A phenylalanine, set among the nonpolar side chains of one helix, was the most distinctive residue of the site on the target, a bacterial HK97 gp10 family phage protein. The starting design was a helical minibinder of 67 residues. All structures and changes in binding were computed, and none was checked by experiment.

Target sequence: MAKSRLKIKIEGADDVLRAFDRFDKASRENLRSTVRKNANALRKAIKNRAPVDSGNLRDSIAAKYDKDGLGADVGPTKPKGSHAHLLEFGTVKMPARPFITPSAEEQRPKYLDDVRKAVKGAIP

Starting binder sequence: MSLEELEKKAEEKIEELGKKFPKEGEKGKEAYEAVKNVEEPEEDKKKLYEILMDAVELVKKKEEAKQ

This is the structural model for those sequences.
Amino acid sequence: MAKSRLKIKIEGADDVLRAFDRFDKASRENLRSTVRKNANALRKAIKNRAPVDSGNLRDSIAAKYDKDGLGADVGPTKPKGSHAHLLEFGTVKMPARPFITPSAEEQRPKYLDDVRKAVKGAIP
Amino acid sequence: MSLEELEKKAEEKIEELGKKFPKEGEKGKEAYEAVKNVEEPEEDKKKLYEILMDAVELVKKKEEAKQ
Repeated sequence: MAKSRLKIKIEGADDVLRAFDRFDKASRENLRSTVRKNANALRKAIKNRAPVDSGNLRDSIAAKYDKDGLGADVGPTKPKGSHAHLLEFGTVKMPARPFITPSAEEQRPKYLDDVRKAVKGAIP
Repeated sequence: MSLEELEKKAEEKIEELGKKFPKEGEKGKEAYEAVKNVEEPEEDKKKLYEILMDAVELVKKKEEAKQ
């Protein structure tokens, strides 16, 4: 069963950030700031790509942060965003109009670059 | 550099850390396995290995400063 989740985590880097946090906790706030910056950028990118006739959908786009602040889920929230699946993946009557996945793909390299800068900047 | 070359480099760097700082080496191996199992495009995985190697360098320098 494929996942039908429409919240896109900034994945990949959170595993490395959590491993790094176990190494060196002194840089934790800088890493959390990096996650916030990039989650907010992704939220804005998703809102900008959302179909213009979908105001409730656009309003539903939020970032939800993990307890440690080292990861985030960004995407539509219920109830205003309940139809995001239909738009992202399409139906038999409606072609796909993806707006979440391409935004996440565009943001991910920027996020990885920012994470690397944060880690390198902590090296004495 | 290819993904395989970066994987090998990261693993070697973690092994070297572990010779001086065994607990930190174990934590590095866990991080390496996390990166290896990430389901992302090759270019993103390369960047994750680079981040991991930078993190290993940071930890090495911090542990050496405690000596």

The binder's second and third helices lay against that phenylalanine, F23, and against the target's helical stretch from R108 to A122. Each trial made substitutions in the best binder so far, called the reference, and was compared with it.

## Trial 1: D54E

Binder D54, in helix 3, formed a salt bridge with target R116 and touched K120. D54E was predicted to bind worse. The glutamate still paired with R116 but left K120, and the bridge from binder K47 to target D113 disappeared. The longer side chain may have disturbed this cluster of charges.

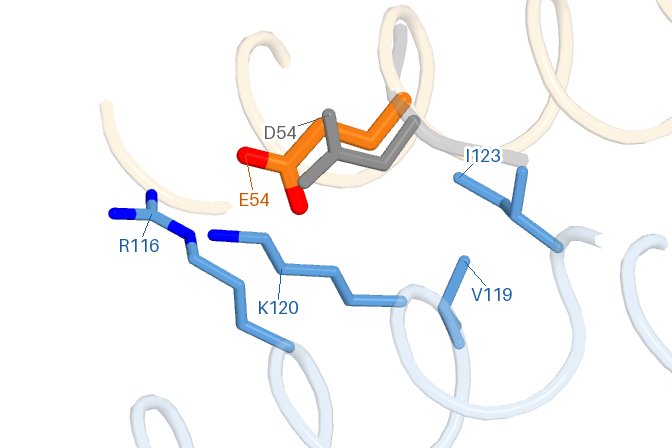
D54E is shown near target R116 and K120, with the old side chain gray, the new one orange and target residues blue. Only one of the repeated predictions is pictured each time, with dashes for its possible hydrogen bonds; the discussion ignores those that don't recur across predictions.

## Trial 2: K62R

Near the end of helix 3, binder K62 paired with target D24. With K62R, computed binding went up, and the variant became the reference. Arginine kept the salt bridge and also reached target A26 and P124, probably because its broad guanidinium group covered more surface.

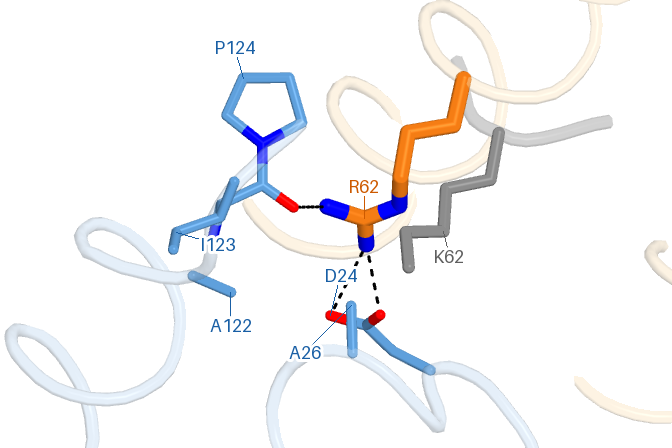
K62R is shown with target D24, A26 and P124.

## Trial 3: I51W

Binder I51, in helix 3, sat against target F20, V115, R116 and V119. I51W scored far below the reference, and no reliable binding arrangement was found. The indole ring was probably too large for this enclosed position.

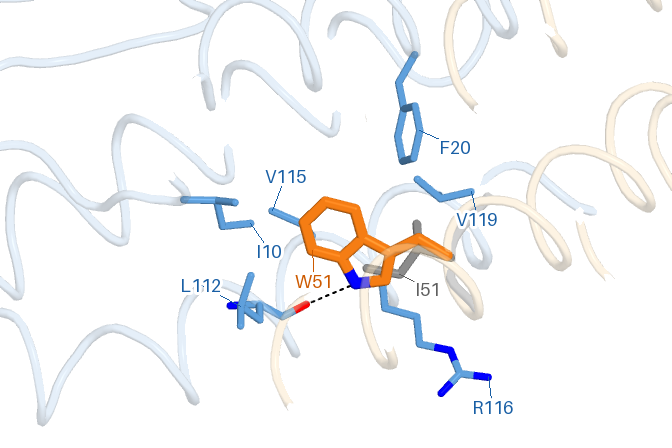
I51W is shown among target F20, V115, R116 and V119.

## Trial 4: D54N

D54N replaced the binder aspartate that bridged to target R116 and touched K120. It was predicted to weaken binding greatly. Asparagine kept only the K120 contact. Binder V38 gained target V16, but the bridges from binder K47 to target D113 and from binder E50 to R116 were lost. The amide apparently gave up the charge without offering nonpolar surface in return.

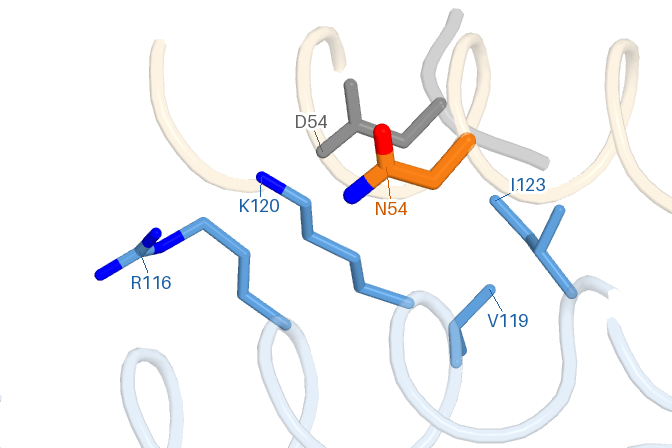
D54N is shown beside target R116 and K120.

## Trial 5: K47M

Binder K47, in helix 3, rested on target L112 and paired with D113. K47M was inferior by the score. Methionine retained the L112 contact but could not form the salt bridge, which suggested that the positive charge was useful here.

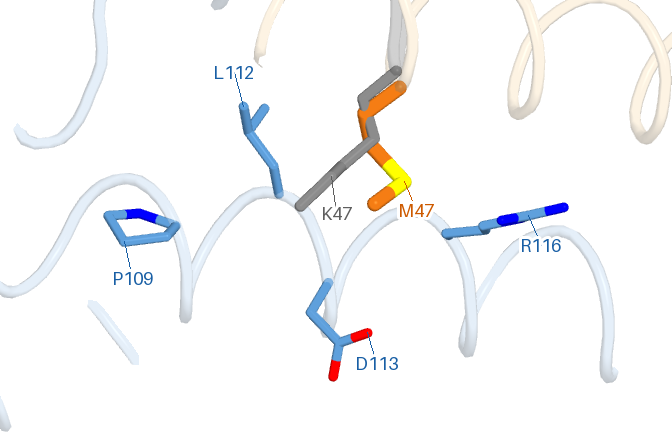
K47M is shown with target L112 and D113.

## Trial 6: G28A+A55T

Binder G28, in helix 2, only grazed target F23, while A55 in helix 3 lay against it. Computed binding went down with G28A+A55T. Both new residues touched F23, and the threonine also reached target D24 and V119, but binder R62 left target A26. Added bulk may have crowded F23, although neither substitution was tested alone.

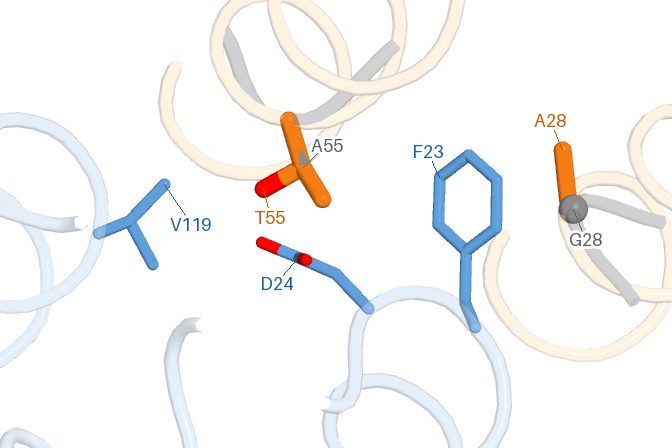
G28A+A55T is shown around target F23, D24 and V119.

## Trial 7: K27D+L58F

In the reference, binder K27 of helix 2 touched target F23, and L58 of helix 3 touched V119. K27D+L58F was predicted to bind much worse. The aspartate stayed on F23 and the phenylalanine met target V119, K120 and I123, while binder R62 lost target A26. A carboxylate beside an aromatic ring or a rigid ring replacing leucine could each have been costly.

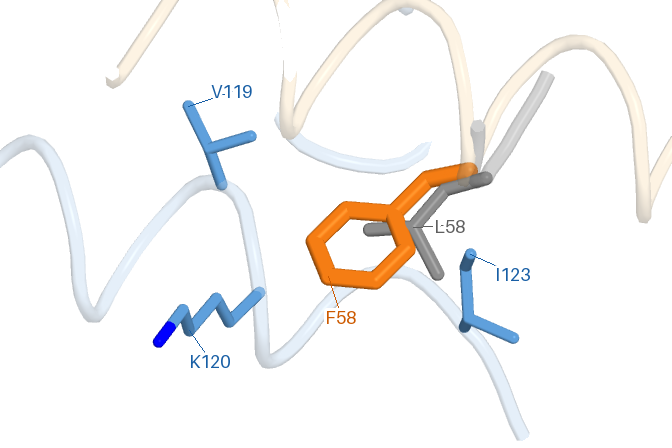
L58F is shown against target V119, K120 and I123.

## Trial 8: D44I

Binder D44, early in helix 3, touched target R108 and L112 and formed a salt bridge with R108. D44I scored below the reference. Isoleucine touched both residues without the bridge, and binder R62 lost target A26. A branched nonpolar side chain may have been a poor substitute for a small polar one at this charged edge.

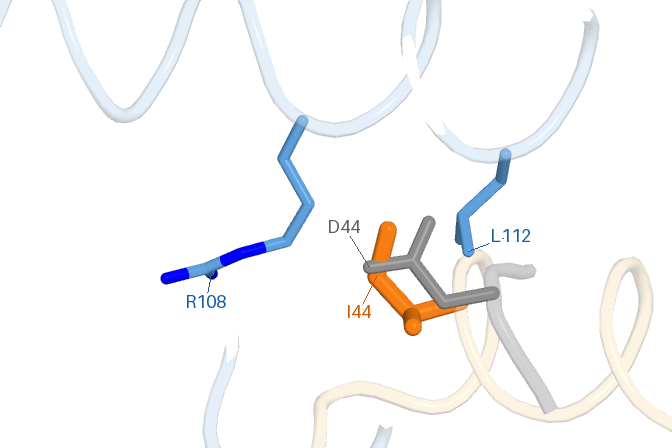
D44I is shown with target R108 and L112.

## Trial 9: A34I+D54L

Binder A34, in helix 2, touched target V16, and D54 engaged R116 and K120. A34I+D54L was predicted to strengthen binding and became the reference. I34 covered target V16 and A19, L54 and binder E57 met target I123, and binder L58 gained target D24 and A26.

The salt bridges of binder K47, E50 and D54 were lost, as was the contact of binder A31 with target F20. Wider nonpolar packing seemingly outweighed these losses, but the trial did not separate the two substitutions.

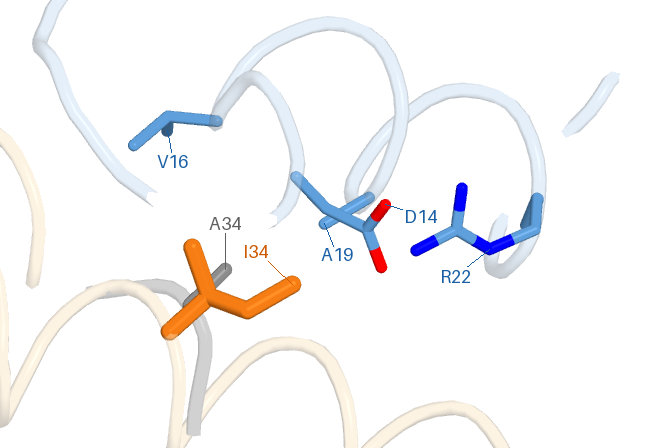
A34I is shown beside target V16 and A19.

## Trial 10: E57L

Binder E57, in helix 3, lay against target I123. E57L left computed binding essentially unchanged and was not carried forward. Leucine made the same contact, suggesting that the nonpolar stem of glutamate already sufficed.

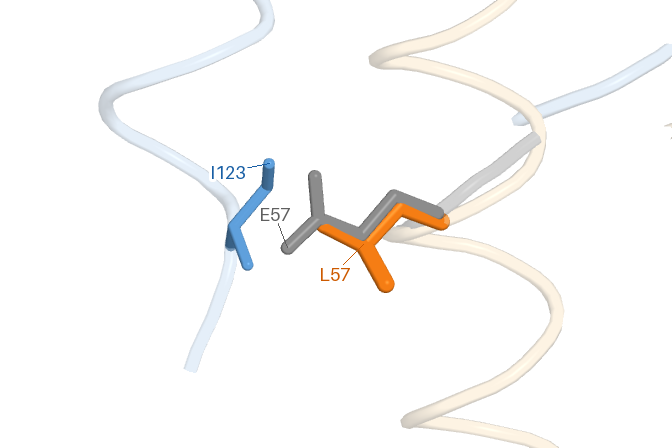
E57L is shown next to target I123.

## Trial 11: L48N+L52F

In helix 3, binder L48 touched target V16, and L52 touched F20 and F23. L48N+L52F was far inferior by the score. N48 left V16 and hydrogen-bonded to target R116, while F52 kept both aromatic neighbors.

Binder A31 gained target F23 and binder R62 paired with target D24, but binder K47, E57 and L58 lost target L112, I123 and A26, respectively. A polar amide in the nonpolar core, an oversized ring, or both may have upset the fit.

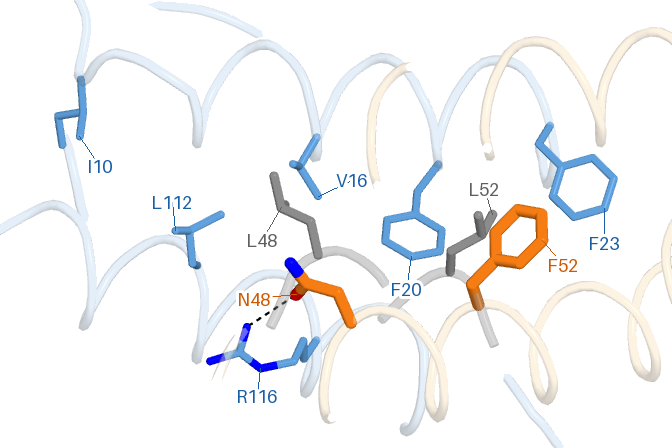
L48N+L52F is shown with target V16, F20, F23 and R116.

## Trial 12: Y32F+D44N

Binder Y32, in helix 2, had no consistent contact with the target, whereas D44 paired with R108 and touched L112. Y32F+D44N scored above the reference and replaced it. F32 likewise stayed off the target, and N44 kept only L112. Binder K47 gained target P109 and recovered its bridge to D113, binder V38 gained target V16, and binder I51 left target V119.

The bridge from position 44 was thus dispensable in this setting, so isoleucine's shape or lack of polarity may have mattered in trial 8. The gain could not be assigned to either substitution.

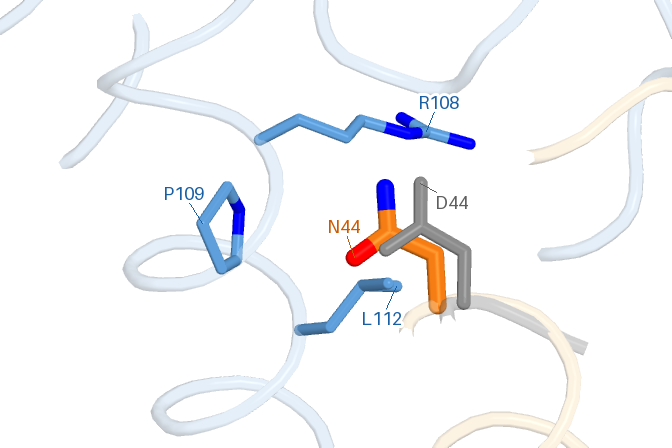
D44N is shown near target R108, P109 and L112.

## Trial 13: A55M+K61Y

In helix 3, binder A55 touched target F23, and K61 lay on I123 and P124. A55M+K61Y was predicted to bind worse. Methionine reached target F20, F23 and V119, but tyrosine kept only P124. Binder K47, L54 and E57 lost target P109, R116 and I123, respectively. As in trial 6, a larger residue at 55 may have displaced the helix, though its partner substitution could also have been responsible.

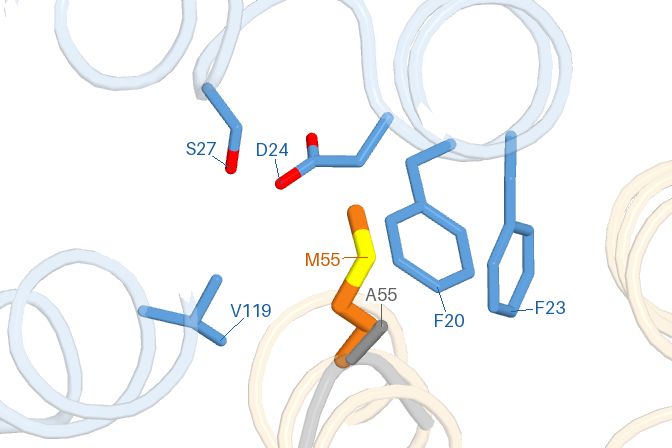
A55M is shown with target F20, F23 and V119.

## Trial 14: V59T

Binder V59, in helix 3, rested on target F23 and D24. V59T was predicted to weaken binding. Threonine made no lasting contact, and binder I34 and V38 lost target A19 and D14, respectively. Because valine and threonine are similar in shape, exchanging a methyl for a hydroxyl beside F23 was the likely cause.

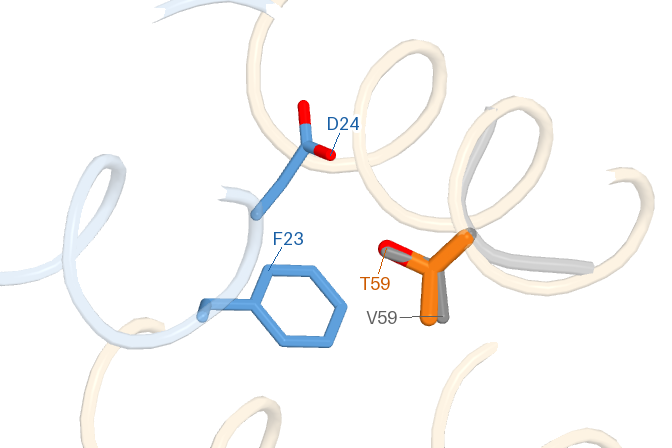
V59T is shown beside target F23 and D24.

## Trial 15: I34A

I34A reversed one substitution from trial 9, removing the binder isoleucine that covered target V16 and A19. Computed binding went down. Alanine touched only target D15, while binder V38 lost target D14 and binder L58 lost target A26. Isoleucine therefore appeared to contribute in its own right, probably by filling the space over V16 and A19.

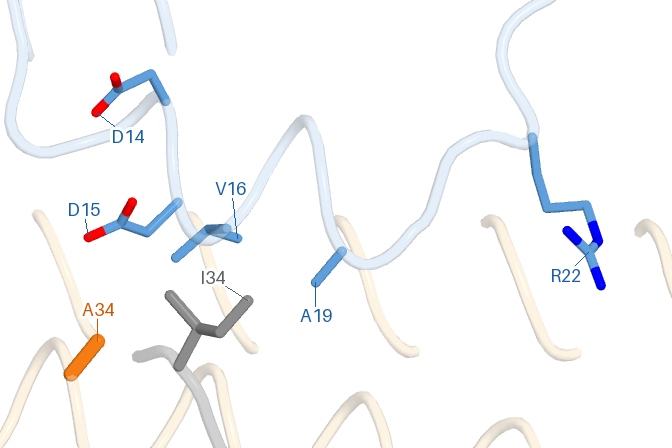
I34A is shown near target D15, V16 and A19.

## Trial 16: L17S+E24L

Binder L17, in helix 1, touched target F23, which binder E24 in helix 2 only brushed. L17S+E24L scored below the reference. Serine made no consistent contact, L24 met target F20, and the binder shifted on the target. Binder K27 gained F20, binder A31 moved from target A19 to V16, and binder I34 exchanged V16 and A19 for target D15. Losing the leucine on F23 or adding one near F20 could have caused the shift.

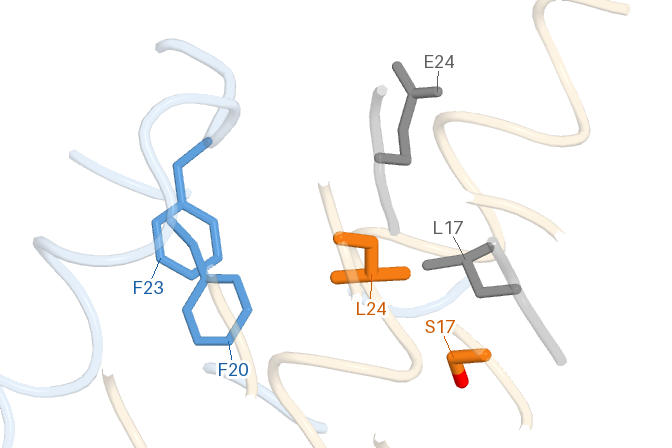
L17S+E24L is shown with target F20 and F23.

## Trial 17: L17R+L58A

Binder L17 lay on target F23, and L58 spanned D24, A26, A122 and I123. L17R+L58A was inferior by the score. Arginine formed no stable contact and alanine kept only I123. Binder V38 also lost target D14, and binder L52 lost F23. Both substitutions removed nonpolar packing, so either could have explained the decline.

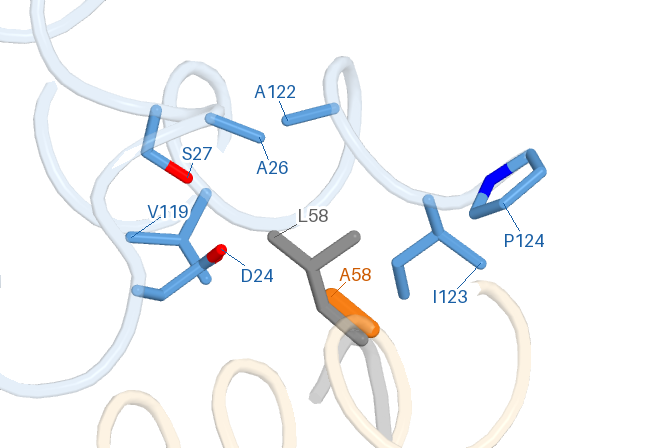
L58A is shown with target D24, A26, A122 and I123.

## The best design

The best design came from trial 12 and carried Y32F+A34I+D44N+D54L+K62R. It was predicted to bind far better than the starting design, and its interface was modelled with confidence.

Final binder sequence: MSLEELEKKAEEKIEELGKKFPKEGEKGKEAFEIVKNVEEPEENKKKLYEILMLAVELVKKREEAKQ

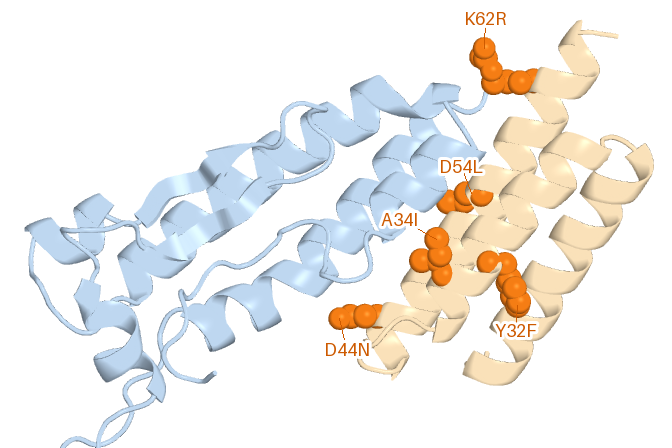
The final complex is shown with the target pale blue, the binder pale orange and side chains that differ from the start as orange spheres.

## What the predictions favored

The predictions favored a close nonpolar fit around target F20 and F23, supplied by binder L17, V35, L48, I51, L52, A55 and V59. Isoleucine at binder position 34 suited target V16 and A19, and leucine at 58 suited the surface near A122 and I123. At 54, leucine belonged to an improved pair, whereas glutamate and asparagine both scored below aspartate.

At the edges, the predictions favored lysine at binder position 47 opposite target D113, and arginine at 62, which in the final model touched target A26 without its earlier bridge to D24. Small polar residues suited binder position 44, while 57 accepted glutamate or leucine.

The clearest substitutions to avoid were tryptophan at binder position 51, asparagine at 54, threonine at 59, alanine at 34, isoleucine at 44 and methionine at 47. Larger residues at 52 and 55, polar ones at 17 and 48, and phenylalanine or alanine at 58 also accompanied weaker predicted binding, but were tested only in pairs.